Scientist: The target is a bacterial plasmid stabilization protein: MHRLLLGPRAQRDLNRLRGKTWARVKEALAALAQTPRPSGCVKLATGAWRIRVGDIRVLYDVDDKARTIEVLRVKHRRESYRRL

The starting binder is a nanobody, numbered sequentially along its chain: EVQLVESGGGLVQPGGSLRLSCAASGFIFELYSMSWVRQAPGKGLEWVATITSLRGTTYYVDSVKGRFTISRDNAKKSLYLQMNSLRAEDTAVYYCARDRYILPDGPPDGEYDHRGQGTLVTVSS

In silico complex, binder last:
């Protein structure tokens, strides 16, 4: 129901994704268009929203009046130092 | 910086054919539905054809159905328009346009956020 567009930073973020991660993120974006605030979403102090897709976090704005979603960022989870 | 560069226009006789190309850069081409729009001399913009991002579904204005074929090559980041059986009324500047929204994947809503400089098609005896 919501129309979805990519912000400029999100476009660059997405361009770095590969393989199955890319496919999973595309599926998650399609699901956001149907359900803008899915289970597990988090509202940030800025008013933006965040969901997780594996190790990827998707940050987005929702405009319910316009029925639009703008994807702001698509960022990898910062890895813990202790993994190495 | 999104860039769309059209090419392939020219002078052709009625009944002839042309193939237009649009080279895209600066964005993830495969995520966007892409369209051809045209502007005849002294007229407004007219939507011609759209090819969707996910399914590659094609839509055409009635006046070009059966004569024009829109296609895309995501690996080459290119959009094409094969124009056959050209008529004088097809004379226009043809523009490659990117849909503002990546979803939903469906019929065009006419909101474009970028277009190229255009390529002139003249159909004349």
């Amino acid at each position: 129901m919501h129309r979805l567009l990519l912000g400029p930073r999100a476009q660059r973020d997405l361009n770095r994704l590969r393989g199955k991660t890319w496919a999973r993120v595309k599926e998650a974006l399609a699901a956001l268009a149907q359900t803008p605030r899915p289970s597990g979403c988090v509202k940030l102090a800025t008013g933006a929203w965040r969901i997780r897709v594996g190790d990827i976090r998707v940050l987005y704005d929702v405009d319910d009046k316009a029925r639009t979603i703008e994807v702001l960022r698509v960022k990898h989870r910062r890895e813990s130092y202790r993994r190495l | 910086e999104v860039q769309l560069v059209e090419s392939g226009g020219g002078l052709v006789q009625p009944g002839g054919s042309l193939r237009l190309s649009c080279a895209a850069s600066g964005f993830i081409f495969e995520l966007y539905s892409m369209s051809w729009v045209r502007q005849a001399p002294g007229k407004g913009l007219e939507w011609v054809a759209t090819i969707t991002s996910l399914r590659g579904t094609t839509y055409y204005v009635d006046s070009v159905k059966g004569r024009f074929t829109i296609s895309r090559d995501n690996a080459k980041k290119s959009l094409y328009l094969q124009m056959n059986s050209l008529r004088a009324e097809d004379t226009a500047v043809y523009y490659c346009a990117r849909d503002r929204y990546i979803l939903p994947d469906g019929p065009p809503d006419g909101e474009y956020d970028h277009r190229g400089q255009g390529t002139l098609v003249t159909v004349s005896s």

Colleague: All structures and outcomes here are computed predictions, not measurements.

Scientist: The binder's Tyr101, in CDR3, lies against target Arg3, Leu4, Leu5 and Thr68. True or false: Tyr101→Trp strengthens predicted binding.

Colleague: False; predicted binding gets weaker. Tryptophan touches the same residues, so the contacts don't explain the loss. Its larger ring may fit less comfortably.

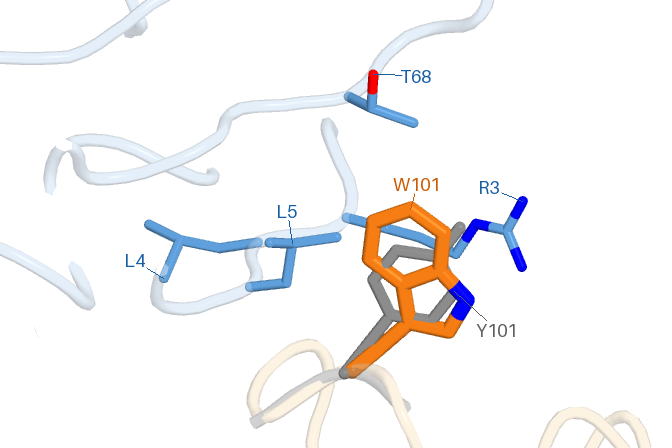
Tyr101→Trp, with the old side chain gray, the new one orange, and target Arg3, Leu4, Leu5 and Thr68 blue. These views use one predicted model apiece and draw its polar contacts as dashes; the text follows the consensus of the predictions, so the two can differ.

Scientist: In CDR1, Ile28 touches target Gln11, Leu14, Asn15 and Trp22, and its backbone hydrogen-bonds to Gln11. Binder Leu31 meets target Trp22 and Lys26. Any benefit from Ile28→Asn + Leu31→Gly?

Colleague: None. It's a large predicted liability, and no reliable bound arrangement emerges. Losing hydrophobic cover over the target's helices probably matters, though the two effects can't be separated.

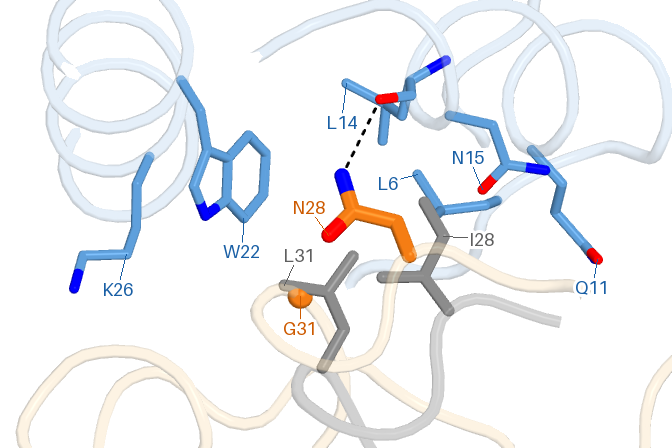
Ile28→Asn + Leu31→Gly beside target Gln11, Leu14, Asn15, Trp22 and Lys26.

Scientist: CDR3's Ile102 rests against target Leu4 and Leu6, with a backbone-to-backbone hydrogen bond to Leu4. Does Ile102→Asp give better predicted affinity than the baseline, our best design so far?

Colleague: No, far poorer predicted affinity. The binder can't be placed with confidence, plausibly because burying a charge between leucines is costly.

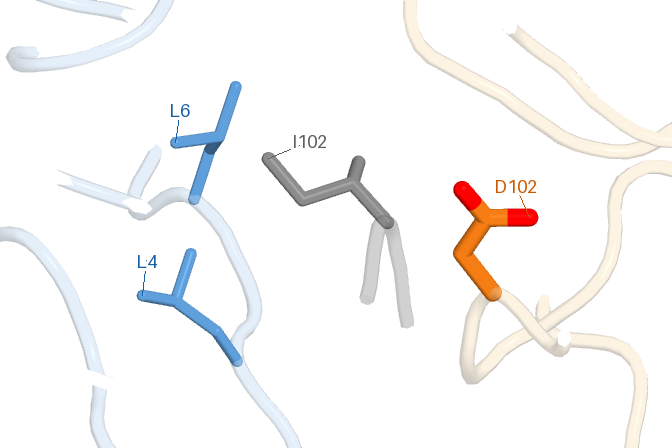
Ile102→Asp laid onto the earlier design's pose, beside target Leu4 and Leu6.

Scientist: CDR2's Thr58 has no lasting target contact, while CDR3's Asp109 forms a salt bridge with target Arg3. Does Thr58→Ile + Asp109→Thr weaken the modelled interaction?

Colleague: No, the modelled interaction tightens, and both replacements enter the baseline. Ile58 makes no lasting contact either, and Thr109 leans on Arg3. Binder Arg100 gains contact with target Leu5, while some contacts go, including binder Leu103's backbone hydrogen bond to target Leu4. CDR3 may settle differently, but neither replacement can take the credit alone.

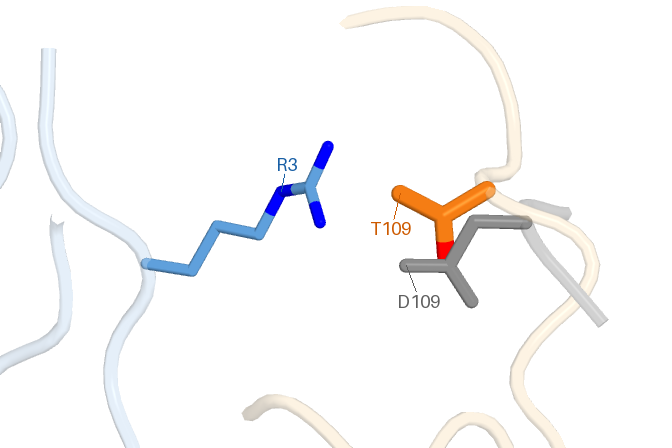
Asp109→Thr beside target Arg3.

Scientist: Back to binder Ile102, against target Leu4 and Leu6. True or false: Ile102→Leu strengthens predicted binding.

Colleague: False; it is predicted to be much weaker. Leucine keeps those contacts and the backbone bond, and adds target Leu5. Its neighbours shift, however: binder Arg100, Tyr101 and Leu103 lose target Leu5, Leu4 and Leu29 respectively, though other contacts form. The site seems to need isoleucine's shape, branched near the backbone, as well as its hydrophobicity.

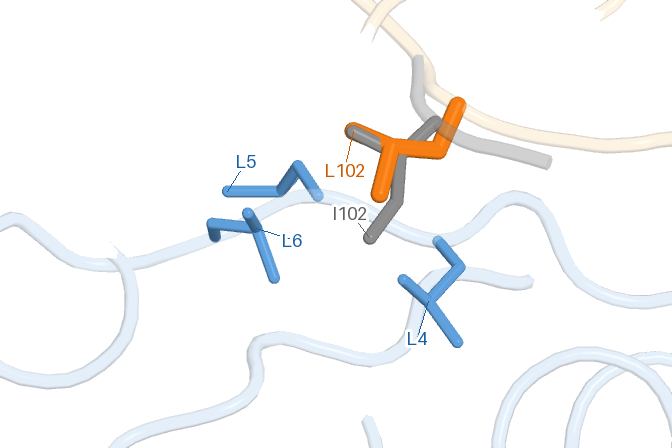
Ile102→Leu with target Leu4, Leu5 and Leu6.

Scientist: CDR3's Arg100 touches target Leu5. Any benefit from Arg100→Lys?

Colleague: Yes, a predicted benefit, and Lys100 joins the baseline. It still touches Leu5, while binder Thr109 loses target Arg3, so the contacts offer no clear explanation. Perhaps the slimmer lysine sits more easily beside leucine.

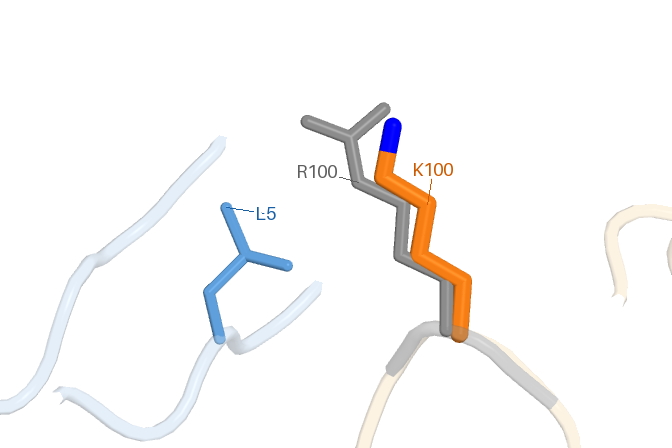
Arg100→Lys beside target Leu5.

Scientist: CDR3's Pro104 now rests on target Ala30 and Ala33. Does Pro104→Arg improve on the baseline's computed affinity?

Colleague: Yes, computed affinity is better, so Arg104 is carried forward. It lies near target Arg3, and binder Thr109 regains its contact there. Like charges should repel, so the gain may come from removing proline's backbone constraint.

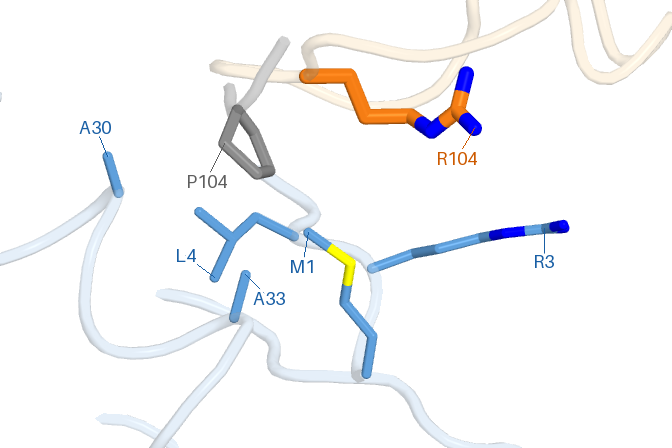
Pro104→Arg with target Arg3, Ala30 and Ala33.

Scientist: Binder Tyr101 covers target Arg3, Leu4 and Leu5, and binder Arg104 is near Arg3. Does Tyr101→Gly + Arg104→Gly weaken the predicted interaction?

Colleague: Yes, the predicted weakening is large. Gly101 only grazes those residues, Gly104 has no stable partner, and binder Lys100 loses Leu5. A new salt bridge from binder Asp99 to Arg3 doesn't compensate. Both the missing ring and a floppier loop could contribute.

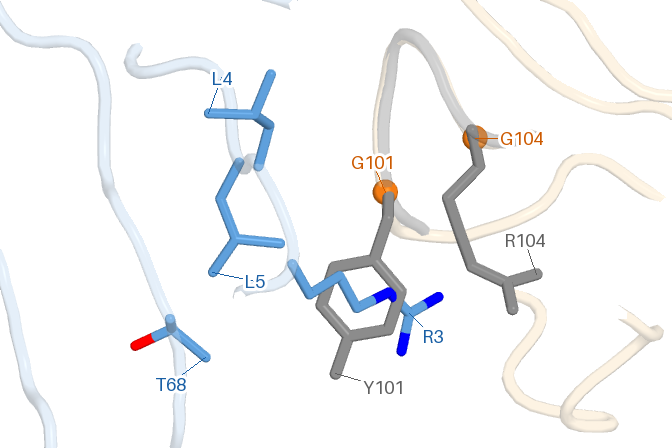
Tyr101→Gly + Arg104→Gly beside target Arg3, Leu4 and Leu5.

Scientist: This step changes only Tyr101, over that same target strand. True or false: Tyr101→Thr strengthens modelled binding.

Colleague: False; modelled binding weakens. Threonine reaches only target Arg3, and binder Lys100 now lies near that like charge. With tryptophan also worse, tyrosine's size and shape appear well matched to the strand.

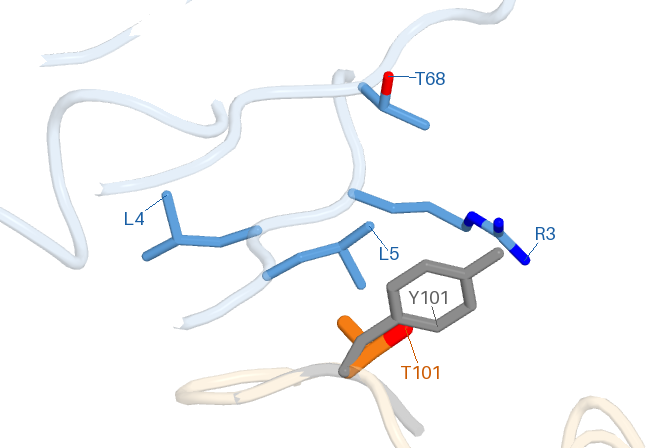
Tyr101→Thr with target Arg3, Leu4, Leu5 and Thr68.

Scientist: CDR3's Leu103 nestles among target Leu4, Leu29 and Ala30. Any benefit from Leu103→Gly?

Colleague: None; it's predicted to be a major liability. Glycine holds no contact with the target, probably leaving a hydrophobic patch between strand and helix unfilled.

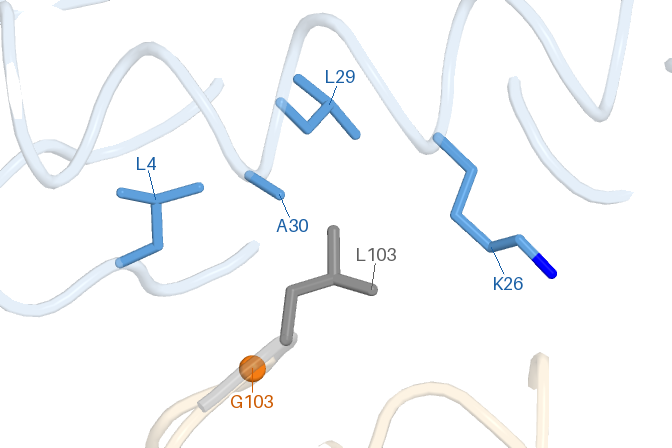
Leu103→Gly with target Leu4, Leu29 and Ala30.

Scientist: CDR1's Glu30 touches and hydrogen-bonds to target Trp22, and forms a salt bridge with target Lys26. Does Glu30→Val give better predicted affinity than the baseline?

Colleague: No, predicted affinity is about equal, so Glu30 stays. Valine merely brushes Trp22. Glutamate's polar bonds may be worth little more than the interactions with water they replace.

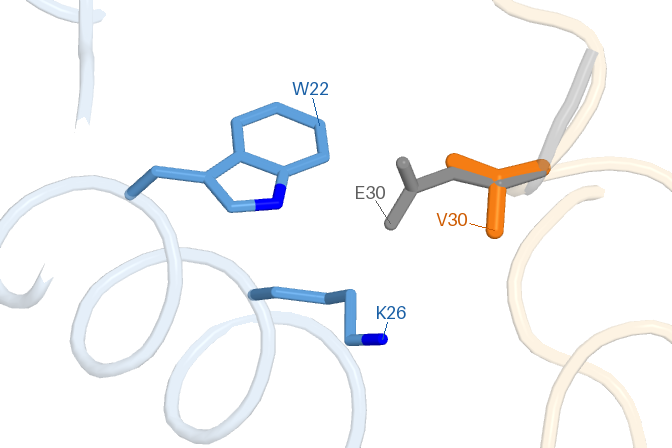
Glu30→Val beside target Trp22 and Lys26.

Scientist: Binder Ile28 sits against target Gln11, Leu14, Asn15 and Trp22, and Glu30 has the partners just described. Does Ile28→Tyr + Glu30→Ile weaken the computed interaction?

Colleague: Yes, the computed interaction is far weaker. Tyr28 loses Gln11 but keeps the rest, and Ile30 touches Trp22 without the polar bonds. Since valine is tolerated at 30, I suspect the bulky tyrosine, but no step isolates it.

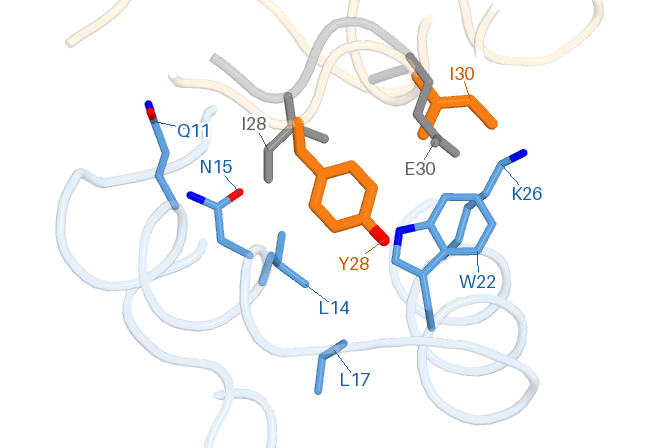
Ile28→Tyr + Glu30→Ile with target Gln11, Leu14, Asn15, Trp22 and Lys26.

Scientist: Binder Ile58 has no regular target partner, while Leu103 contacts target Leu4, Leu29 and Ala30. True or false: Ile58→Lys + Leu103→Gly strengthens predicted binding.

Colleague: False; predicted binding falls sharply. Neither new residue engages the target. Leu103→Gly causes a large loss by itself, so this says little about position 58.

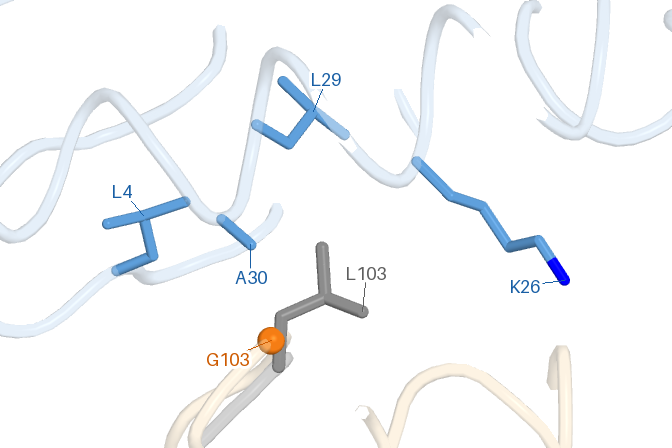
Leu103→Gly beside target Leu4, Lys26, Leu29 and Ala30.

Scientist: In CDR1, Phe27 skims target Gln11, and Leu31 lies on target Trp22 and Lys26. Any benefit from Phe27→Tyr + Leu31→Phe?

Colleague: No predicted benefit or harm, and the baseline stands. Tyr27 still skims Gln11, and Phe31 adds target Leu14. Meanwhile binder Ile28 loses target Asn15, and binder Glu30 loses its hydrogen bond to Trp22. The gains and losses may cancel.

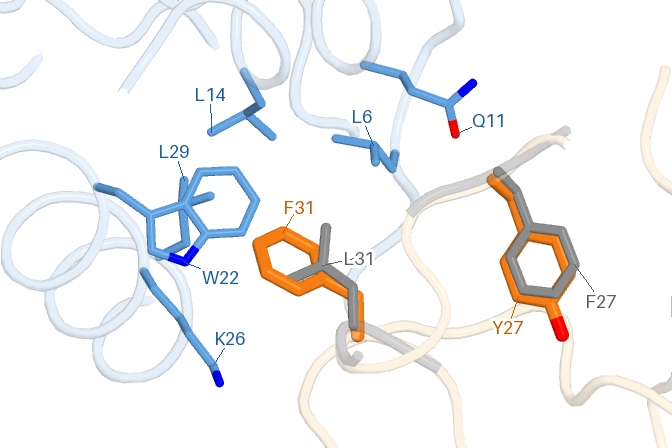
Phe27→Tyr + Leu31→Phe with target Gln11, Leu14, Trp22 and Lys26.

Scientist: Binder Thr109 leans on target Arg3. Does Thr109→Asn raise the expected affinity?

Colleague: No, expected affinity is about equal, and threonine stays. Asn109 makes no persistent contact, while binder Tyr101 gains a hydrogen bond to Arg3. The contact from 109 seems dispensable.

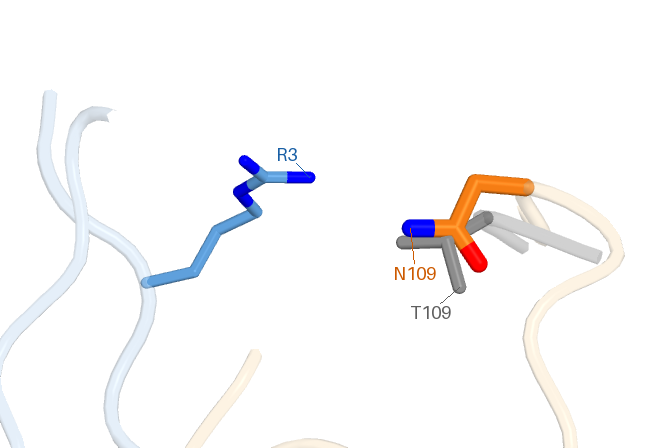
Thr109→Asn beside target Arg3.

Scientist: Binder Arg104 sits near the positive charge of target Arg3. Does Arg104→Thr weaken the modelled interaction?

Colleague: No, the modelled interaction is essentially unaffected, and the baseline holds. Threonine finds no stable partner, suggesting that arginine itself adds little.

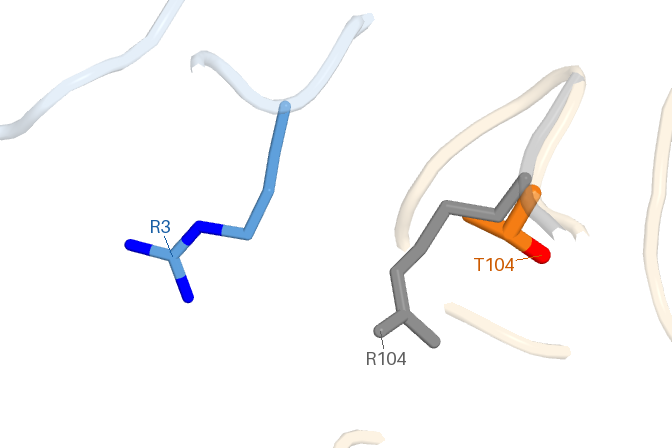
Arg104→Thr beside target Arg3.

Scientist: Take that same binder arginine, near target Arg3. True or false: Arg104→Ala strengthens predicted binding.

Colleague: False; predicted binding is essentially unchanged, so Arg104 remains. Alanine has no lasting contact either. That arginine, threonine and alanine fare alike supports the idea that the earlier gain comes from losing proline.

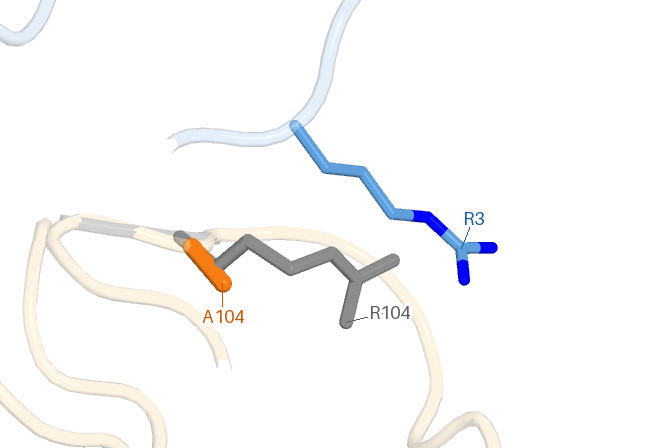
Arg104→Ala beside target Arg3.

Scientist: In CDR3, Thr109 touches target Arg3, while Tyr112 has no consistent contact. Any benefit from Thr109→Asp + Tyr112→Phe?

Colleague: Neither benefit nor harm is predicted, and the pair isn't kept. Asp109 restores the salt bridge to Arg3, and Phe112 stays uninvolved. Unless the two offset each other, that bridge seems to bring little net advantage.

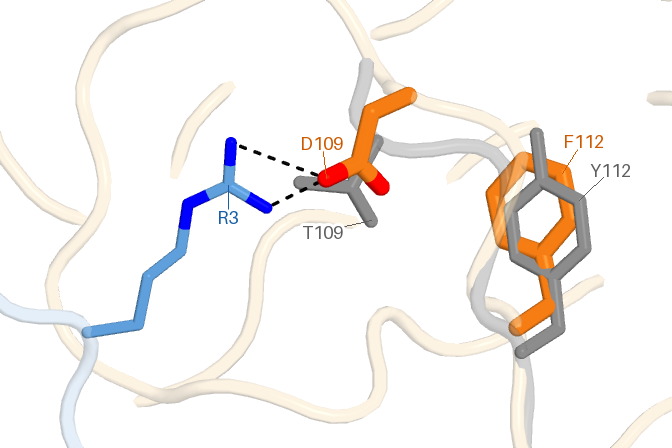
Thr109→Asp + Tyr112→Phe with target Arg3.

Scientist: Which design is best overall?

Colleague: The one carrying Thr58→Ile + Arg100→Lys + Pro104→Arg + Asp109→Thr. It is predicted to bind far better than the start, with a confidently modelled interface: EVQLVESGGGLVQPGGSLRLSCAASGFIFELYSMSWVRQAPGKGLEWVATITSLRGTIYYVDSVKGRFTISRDNAKKSLYLQMNSLRAEDTAVYYCARDKYILRDGPPTGEYDHRGQGTLVTVSS

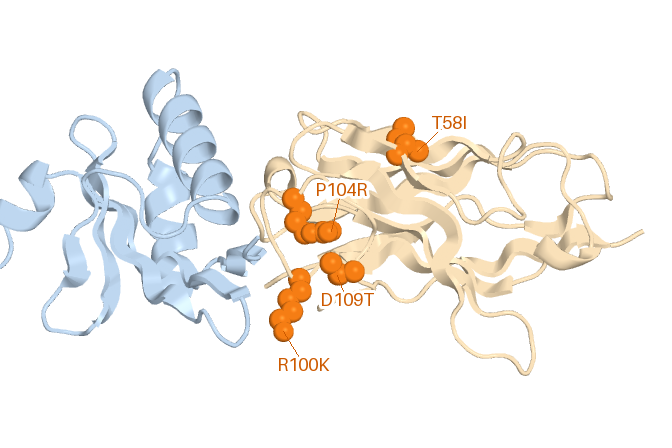
The final complex, with the target pale blue, the binder pale orange, and side chains that differ from the start as orange spheres.

Scientist: What does this target want from a binder?

Colleague: The predictions favor closely fitted hydrophobic side chains at two patches. Along the target strand from Arg3 to Leu6, they favor tyrosine at binder position 101 and isoleucine at 102, whose backbone pairs with target Leu4. Leucine at 103 bridges to target Leu29 and Ala30, and lysine beats arginine at 100. On the target's helices, around Leu14 and Trp22, they favor keeping binder Ile28 and a sizeable hydrophobic residue at 31, leucine or perhaps phenylalanine.

Binder positions 30, 104 and 109 are more forgiving, and salt bridges from 30 and 109 appear optional. The one from binder Glu111 to target Arg3 is untested. The predictions argue against proline at 104, glycine at 103, tryptophan or a small residue at 101, and aspartate or even leucine at 102.